Q: The target is a DUF1971 domain-containing protein from Alphaproteobacteria: MFDAATLPAALRADHSLKAGTWGLIQVLEGEVRLTYSDPHMTTVLKPGTPGRIGPQQVHFVEPLGPMKMRVEFYDRPPDG

The starting binder is an antibody Fv, numbered sequentially along each chain: VH: EVQLVQSGAEVKKPGSSVKVSCKASGGSSRNAADSWVRQAPGQGLEWMGVIYPVYDITDYAQKFQGRVTITADESTSTAYMELSSLRSEDTAVYYCARIDLKLGDGPFKYWGQGTLVTVSS VL: NFMLTQPHSVSESPGKTVTISCTRSSGSITTKYVQWYQQRPGSAPTTVIYRNSNRASGVPDRFSGSIDSSSNSASLTISGLKTEDEADYYCQSNDDTSSYSVFGGGTKLTVL

Computed backbone of the complex, before any changes:
């Protein structure tokens, strides 16, 4: 569980998950901007609107004010 | 609960390198960040750097930039800290300390027992 | 980066209350959480307070943490002092924009 004070600064700059790992960003309260680098795309995450991260997919997140979020990790695509 | 067990004490000569290991049991490295913190005799705690294994991220305190390398081996649940070009002022107890990212960045929730590195001629 | 300044030592009698301060030199103490660690001689540090005021598992409720934004400081308060509380205490917080962790200089608590 992260809030704006506990979200690691490293996750606010370009980073990726290692090969074989998928991530699912769940916003519990507030809003978080998720940006992917290639192709460049930006989306706003909120409760009911999760963010999906594939292996080695470069991205970062930005809190858009007070928020709570978590990241879930999987060995395969979450829906798939 | 997570337990961190470090490699044993070392005596090194100036100019050499040391590599300290930190083996974790009981927990997922996916939700972890491992920091290295040292303590010279009679002194306070000094943060050296961090690795976020699931994100393939490392970062180092500027004082140690160029001399320290932090790595992780997920298959053995072991993190490593290597400090090169050792000087007598590098004599210290070196701790690994784990952040449980489920609690967010910041609290060093688990600590290894410490590894004394003595640098003397 | 910033510094966290603690008194070098404090002492007090059993049963009394002590407060250890931790003052941040630049930037706001409220932007990132403050943790407190206890270290007994010859042992690794252990967490006593995390995220300003939460007690770690097994820590007695006589330990408390607080933030004072007006003095830009955090405090660890230990009431009902026991001789087993004699230890070094460190505050810690993270830089606002990097992965950098900063420790205070440490406070030696003596229980007389």
């Amino acid at each position: 569980m992260f809030d704006a004070a506990t979200l690691p600064a490293a996750l606010r700059a370009d980073h990726s998950l290692k090969a074989g790992t998928w991530g699912l960003i769940q916003v519990l309260e507030g809003e978080v901007r998720l940006t992917y680098s290639d192709p460049h795309m930006t989306t706003v995450l909120k409760p009911g609107t999760p963010g999906r991260i594939g292996p080695q997919q470069v991205h970062f997140v930005e809190p858009l004010g007070p928020m709570k979020m978590r990241v879930e990790f999987y060995d395969r695509p979450p829906d798939g | 609960e997570v337990q961190l067990v470090q490699s044993g004490a070392e005596v090194k000569k100036p100019g050499s390198s040391v590599k300290v290991s930190c083996k974790a049991s009981g927990g997922s490295s996916r939700n972890a960040a491992d920091s290295w913190v040292r303590q010279a005799p009679g002194q306070g705690l000094e943060w050296m750097g961090v690795i976020y294994p699931v994100y393939d991220i490392t970062d180092y305190a500027q004082k140690f930039q160029g001399r320290v390398t932090i790595t992780a081996d997920e298959s053995t649940s072991t993190a490593y800290m290597e400090l090169s070009s050792l000087r007598s002022e590098d004599t210290a107890v070196y701790y690994c300390a784990r952040i449980d990212l489920k609690l967010g960045d910041g609290p060093f929730k688990y600590w290894g027992q410490g590894t004394l590195v003595t640098v003397s001629s | 980066n910033f510094m966290l300044t603690q008194p070098h030592s404090v002492s007090e009698s059993p049963g009394k209350t002590v407060t250890i301060s931790c003052t941040r030199s630049s930037g706001s103490i409220t932007t990132k959480y403050v943790q407190w660690y206890q270290q007994r001689p010859g042992s690794a540090p252990t967490t006593v307070i995390y995220r300003n005021s939460n007690r770690a598992s097994g820590v007695p409720d006589r330990f408390s943490g607080s933030i004072d934004s007006s003095s830009n400081s955090a405090s660890l308060t230990i009431s009902g002092l026991k001789t087993e509380d004699e230890a070094d205490y460190y505050c810690q917080s993270n830089d606002d924009t990097s992965s950098y962790s900063v420790f205070g200089g440490g406070t030696k608590l003596t229980v007389l």

How does it sit on the target?

A: It has no reliable placement, so its contacts cannot be assigned. Every structure and binding outcome discussed here is computed rather than measured. This design is the initial baseline, and any mutant that improves on the baseline replaces it.

Q: What does heavy Y55P with light S98R do?

A: It puts proline in CDR-H2 and a positive charge in CDR-L3. The pair is expected to hurt. The mutant has no dependable pose either, so contacts cannot say why.

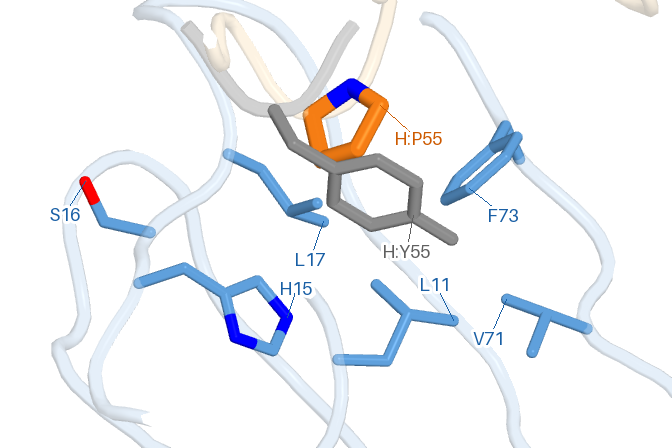
Heavy Y55P is shown with the old side chain gray, the new one orange, and target residues including Leu11, His15, Leu17 and Phe73 blue. Dashes in these pictures mark polar contacts in a single prediction; only those that persist from model to model count as bonds in the text.

Q: And heavy R30S?

A: Trading this long, positive CDR-H1 side chain for a small hydroxyl one is expected to hurt. Arginine's reach or charge may matter, though no settled pose confirms it.

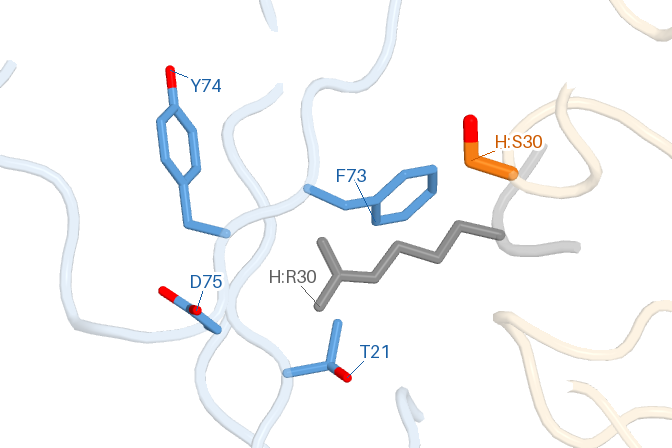
Heavy R30S is shown with target Thr21, Phe73, Tyr74 and Asp75.

Q: What about heavy I57Y/D105Y?

A: Tyrosines replace an aliphatic residue in CDR-H2 and an acid in CDR-H3. Together they are expected to hurt, and the added aromatic surface leaves the placement uncertain.

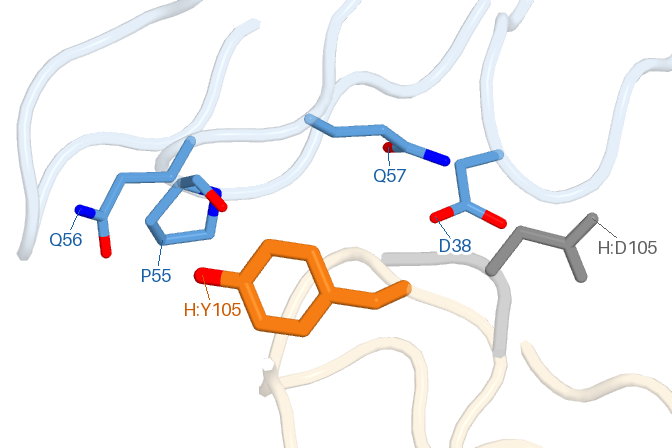
Heavy D105Y appears with target Asp38, Pro55, Gln56 and Gln57, the old binder overlaid on the new pose.

Q: How does heavy N31I/I57L fare?

A: CDR-H1 exchanges an amide for a hydrophobic group, while a CDR-H2 side chain shifts its branch point. This is expected to hurt, and the two effects cannot be separated.

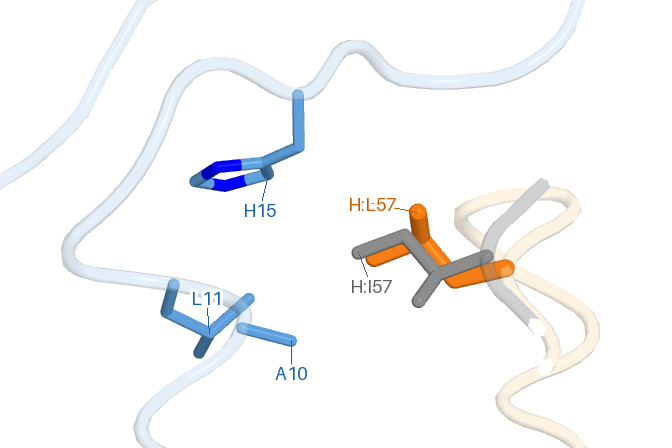
Heavy I57L is shown with target Ala10, Leu11 and His15.

Q: What happens with heavy R30H?

A: The CDR-H1 arginine becomes a shorter, mostly neutral ring, which is expected to hurt. Histidine and serine both give up length and charge, a plausible common cause.

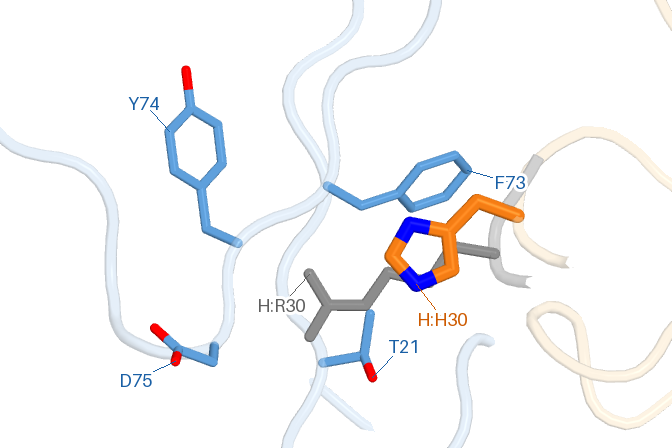
Heavy R30H is shown with target Thr21, Phe73, Tyr74 and Asp75.

Q: And heavy D105F with light T97W?

A: Small polar residues in CDR-H3 and CDR-L3 become large aromatics. The combination is expected to hurt, with no trustworthy interface to explain it.

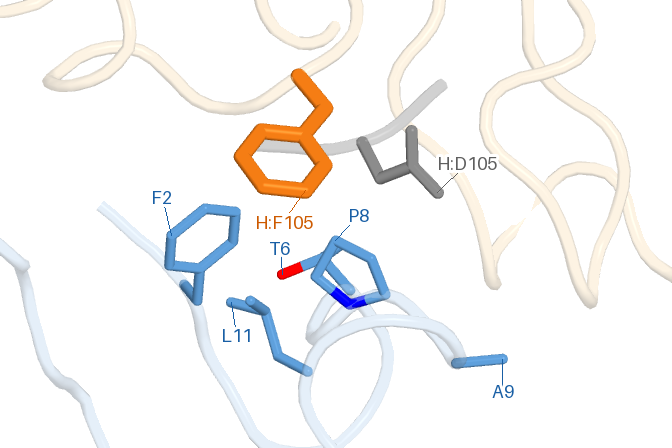
Heavy D105F is shown with target Phe2, Thr6, Pro8, Ala9 and Leu11.

Q: What of heavy N31H/Y55F?

A: CDR-H1 gains an imidazole, and the CDR-H2 tyrosine loses its hydroxyl. Modest as that chemistry is, it is expected to hurt, and the pose stays unresolved.

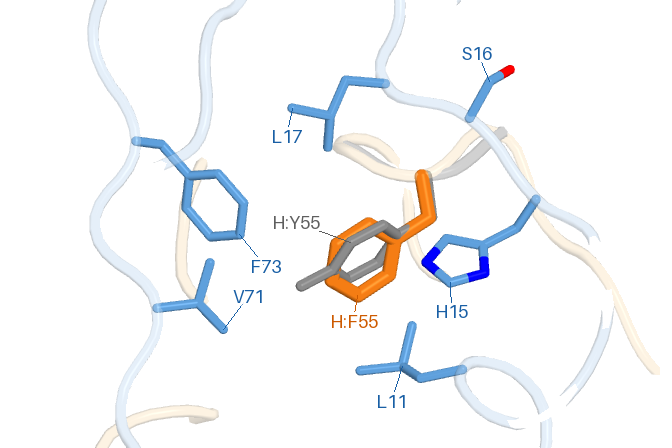
Heavy Y55F is shown with target residues including Leu11, His15, Leu17 and Phe73.

Q: How about heavy L103S with light Y33K?

A: A CDR-H3 leucine shrinks to serine, and a CDR-L1 ring becomes a flexible cation. These mutations are expected to hurt. Both remove hydrophobic bulk, but neither can be blamed individually.

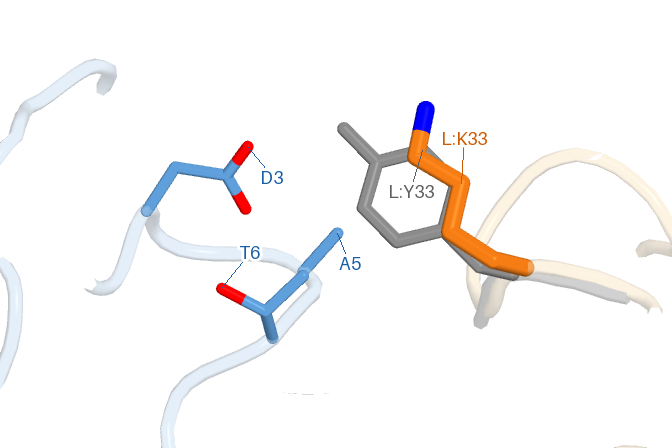
Light Y33K is shown with target Asp3, Ala5 and Thr6.

Q: What does heavy N31V/D56L do?

A: It makes two polar positions in CDR-H1 and CDR-H2 hydrophobic. That is expected to hurt, and no clear docking emerges.

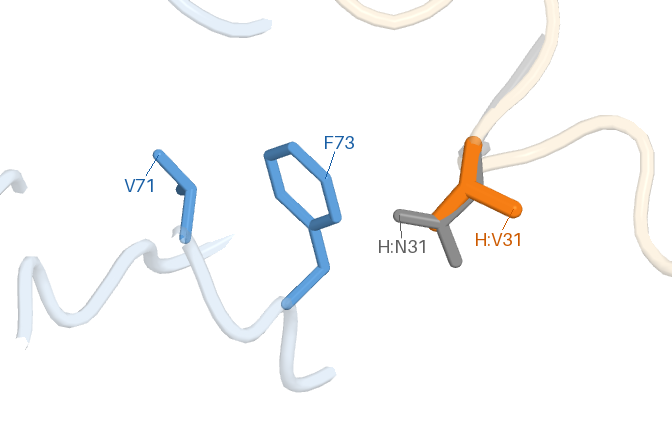
Heavy N31V is shown with target Val71 and Phe73.

Q: And heavy R30K/L101I?

A: CDR-H1 keeps its charge and CDR-H3 its hydrophobicity, with altered shapes. The mutant is expected to hurt binding. Shape may matter at one or both sites, though there are no reliable contacts to check.

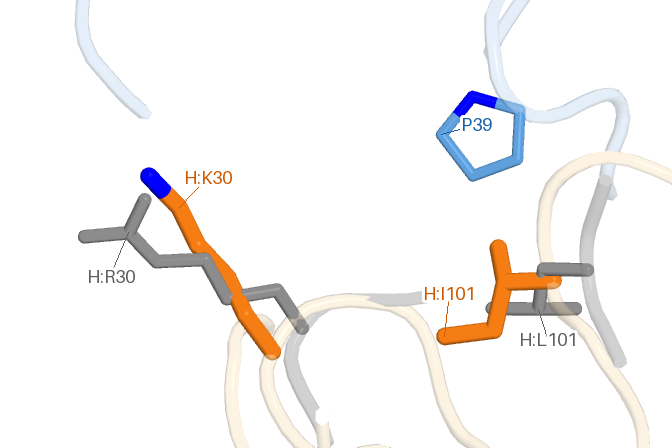
Heavy R30K/L101I appears with target Pro39, the old binder overlaid on the new pose.

Q: What comes of heavy V54G/L103T?

A: Removing a CDR-H2 side chain while making one in CDR-H3 smaller and more polar is expected to hurt. Lost packing or a looser loop is possible, but remains conjecture without a firm pose.

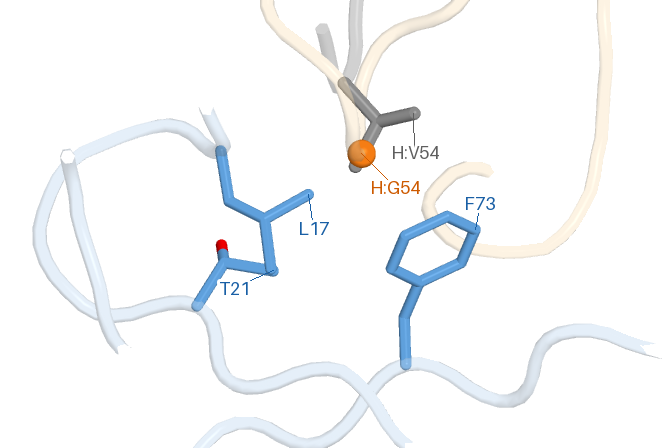
Heavy V54G is shown with target Leu17, Thr21 and Phe73.

Q: How does heavy Y52K/Y55H compare?

A: Two CDR-H2 tyrosines give way to more polar side chains. This is expected to hurt, for reasons the uncertain placement cannot reveal. The starting design remains the baseline.

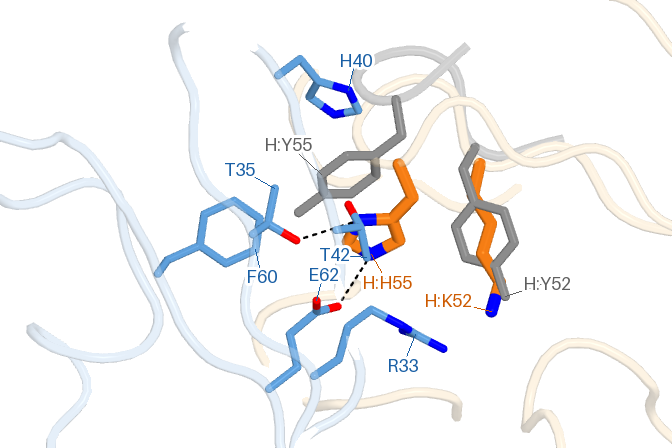
Heavy Y52K/Y55H appears with target residues including Arg33, His40, Phe60 and Glu62, the old binder overlaid on the new pose.

Q: What about light S99D/S101A?

A: Two CDR-L3 serines, with no assignable contacts, become aspartate and alanine. The pair is expected to help greatly and becomes the baseline.

The binder now has a defined pose. Light Asp99 rests against target Pro8 and Ala9 and hydrogen-bonds to the backbone of target Ala9 and Ala10. These alanines begin a helix, where exposed backbone NH groups suit a carboxylate, so the aspartate probably acts as a cap. Light Ala101 makes no consistent target contact. It might shape the loop, however, and neither mutation is seen alone.

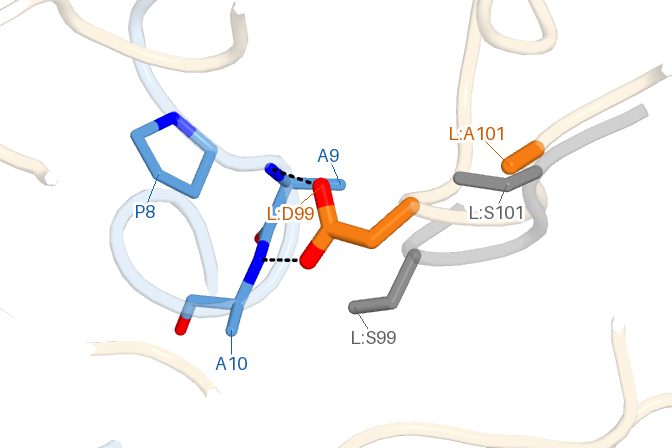
Light S99D/S101A is shown with target Pro8, Ala9 and Ala10.

Q: What does heavy V54D/D105S do to that baseline?

A: Heavy Val54, in CDR-H2, lies against target Phe73 and shares a backbone hydrogen bond with target Lys18. Heavy Asp105, in CDR-H3, touches target Thr6 and bonds to it backbone to backbone. Changing both is expected to hurt.

Heavy Asp54 still meets target Phe73 but loses the bond to Lys18. Heavy Ser105 keeps its backbone bond, while its packing moves to target Pro8. A charge pressed against an aromatic ring and the lost bond are likely costs, though the serine may contribute.

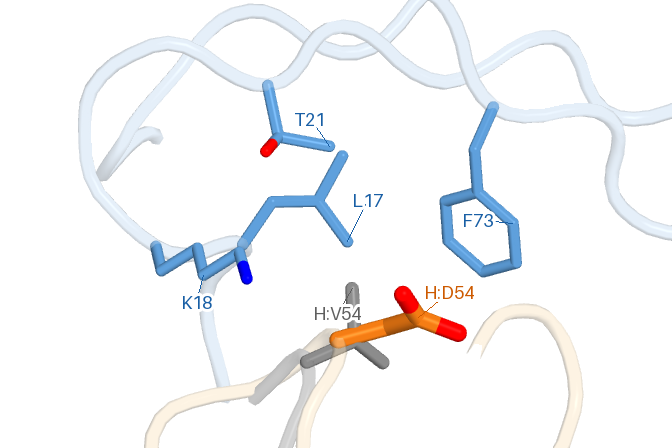
Heavy V54D is shown with target Leu17, Lys18, Thr21 and Phe73.

Q: And heavy D105N alone?

A: The aspartate against target Thr6 becomes a neutral amide of similar size. This is expected to help by a wide margin, and it is carried forward.

Heavy Asn105 retains both contacts with target Thr6 and also reaches Pro8. In CDR-H2, the heavy Pro53 backbone gains a hydrogen bond to target Lys18, and heavy Asp56 settles against that lysine. Burying a neutral group probably costs less than burying a carboxylate, letting the binder seat more closely. Serine, tyrosine and phenylalanine also remove this charge, but each comes with another mutation that could mask a benefit.

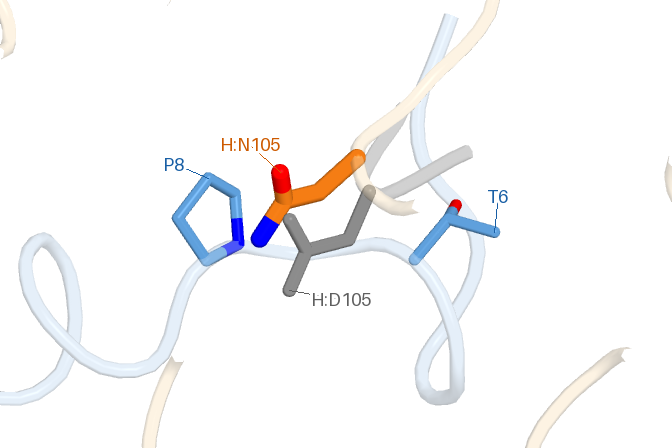
Heavy D105N is shown with target Thr6 and Pro8.

Q: What happens with heavy P107A?

A: This CDR-H3 proline has no lasting contact with the target. Replacing it is expected to make little difference, so the baseline keeps proline.

The alanine also stays off the target, but contacts shift around it. Heavy Leu101 gains a backbone bond with target Met1, while heavy Asn105 loses its contacts with target Thr6 and Pro8. Light Lys32 also comes near the similarly charged target Arg12. The gains and losses may roughly cancel.

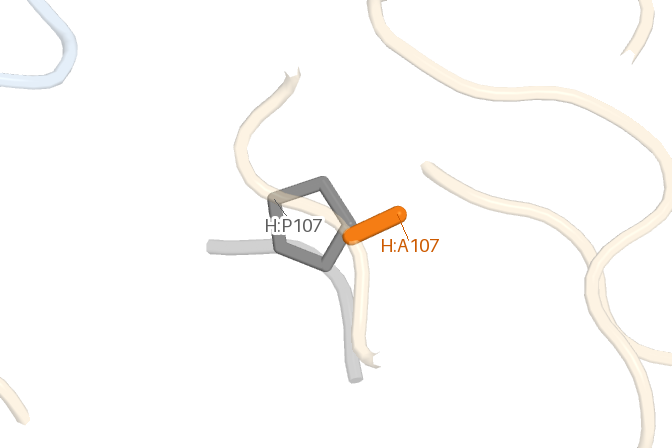
Heavy P107A is shown with no target residue near enough to draw.

Q: How about heavy N31F?

A: Heavy Asn31, in CDR-H1, sits against target Phe73. Phenylalanine here is expected to hurt severely. The new ring touches the same target residue, so the contacts do not explain the drop. It may be too bulky for the position, and a neighboring aromatic is evidently not reason enough to add another.

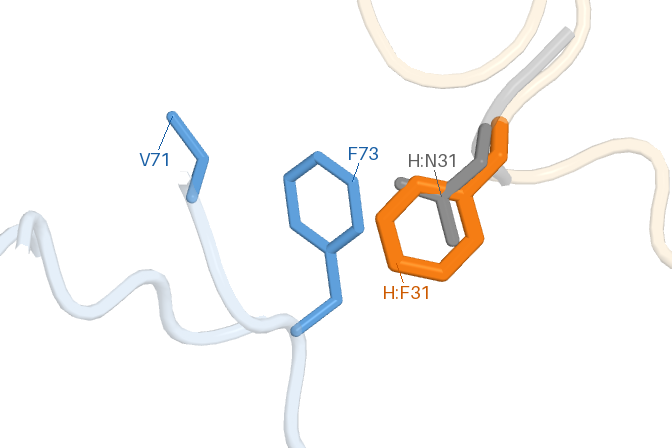
Heavy N31F is shown with target Val71 and Phe73.

Q: And heavy N105L with light R51S?

A: Heavy Asn105 contacts target Thr6 and Pro8, while light Arg51, in CDR-L2, only grazes target Met1 and Thr6. Together the mutations are expected to help, and both enter the baseline.

Heavy Leu105 keeps the backbone bond to target Thr6, but now packs only against Pro8. Light Ser51 has no persistent target contact. Leucine plausibly suits the nonpolar proline ring, and losing the arginine may clear a poorly used charge from the interface edge. Either could account for the gain.

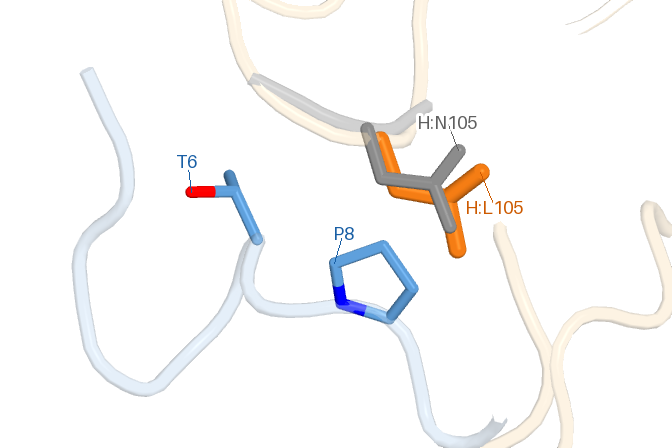
Heavy N105L is shown with target Thr6 and Pro8.

Q: Which design comes out best overall?

A: It is the one carrying heavy D105L and light R51S/S99D/S101A relative to the start. Its interface is confidently modelled, and it is predicted to bind far better than the starting design.

Its sequence is: VH: EVQLVQSGAEVKKPGSSVKVSCKASGGSSRNAADSWVRQAPGQGLEWMGVIYPVYDITDYAQKFQGRVTITADESTSTAYMELSSLRSEDTAVYYCARIDLKLGLGPFKYWGQGTLVTVSS VL: NFMLTQPHSVSESPGKTVTISCTRSSGSITTKYVQWYQQRPGSAPTTVIYSNSNRASGVPDRFSGSIDSSSNSASLTISGLKTEDEADYYCQSNDDTSDYAVFGGGTKLTVL

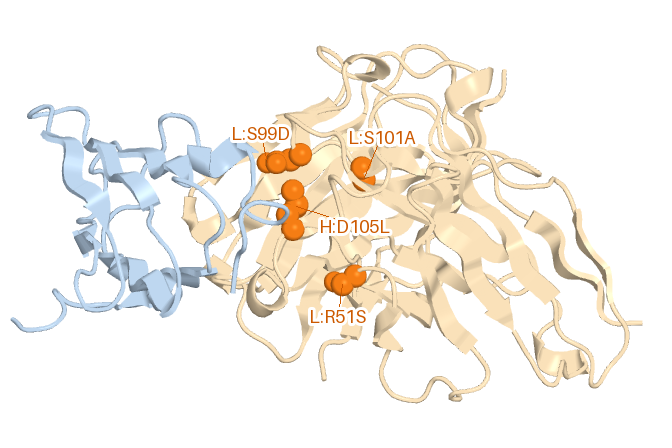
The final complex is shown with the target pale blue, the binder pale orange, and side chains that differ from the start as orange spheres.

Q: What does this target want from a binder?

A: The predictions favor contact with three areas. At the start of the target helix, they favor a short hydrogen-bond acceptor, light Asp99, facing the backbone of target Ala9 and Ala10, with alanine accompanying it at light 101.

Along the target's N-terminal loop, they favor a neutral residue such as leucine or asparagine at heavy 105, beside target Pro8. Backbone pairing is prominent here, joining heavy Lys102 and Gly104 to target Met1 and heavy Leu105 to target Thr6. Heavy Leu101 covers target Phe2. Light Tyr33 lies across target Asp3, Ala5 and Thr6 and hydrogen-bonds to the aspartate, while light Lys32 bonds to the target Ala5 backbone.

Around target Phe73, they favor the original heavy loops. Heavy Arg30 has the length to lie on that ring and the charge to form a salt bridge with target Asp75, which may explain why serine and histidine fall short. The compact heavy Asn31 and Val54 meet the same ring, and the CDR-H2 backbone holds target Lys18. Aromatic heavy Tyr55 spans target Leu11, His15, Leu17 and Phe73, with heavy Tyr52 and Ile57 extending the nonpolar cover to target Ala10.

The clearest things to avoid are an acid at heavy 105, phenylalanine at heavy 31, and a shorter, neutral residue at heavy 30. The predictions also lean against an acid at heavy 54 and against replacing the CDR-H2 tyrosines, though that evidence comes only from paired mutations.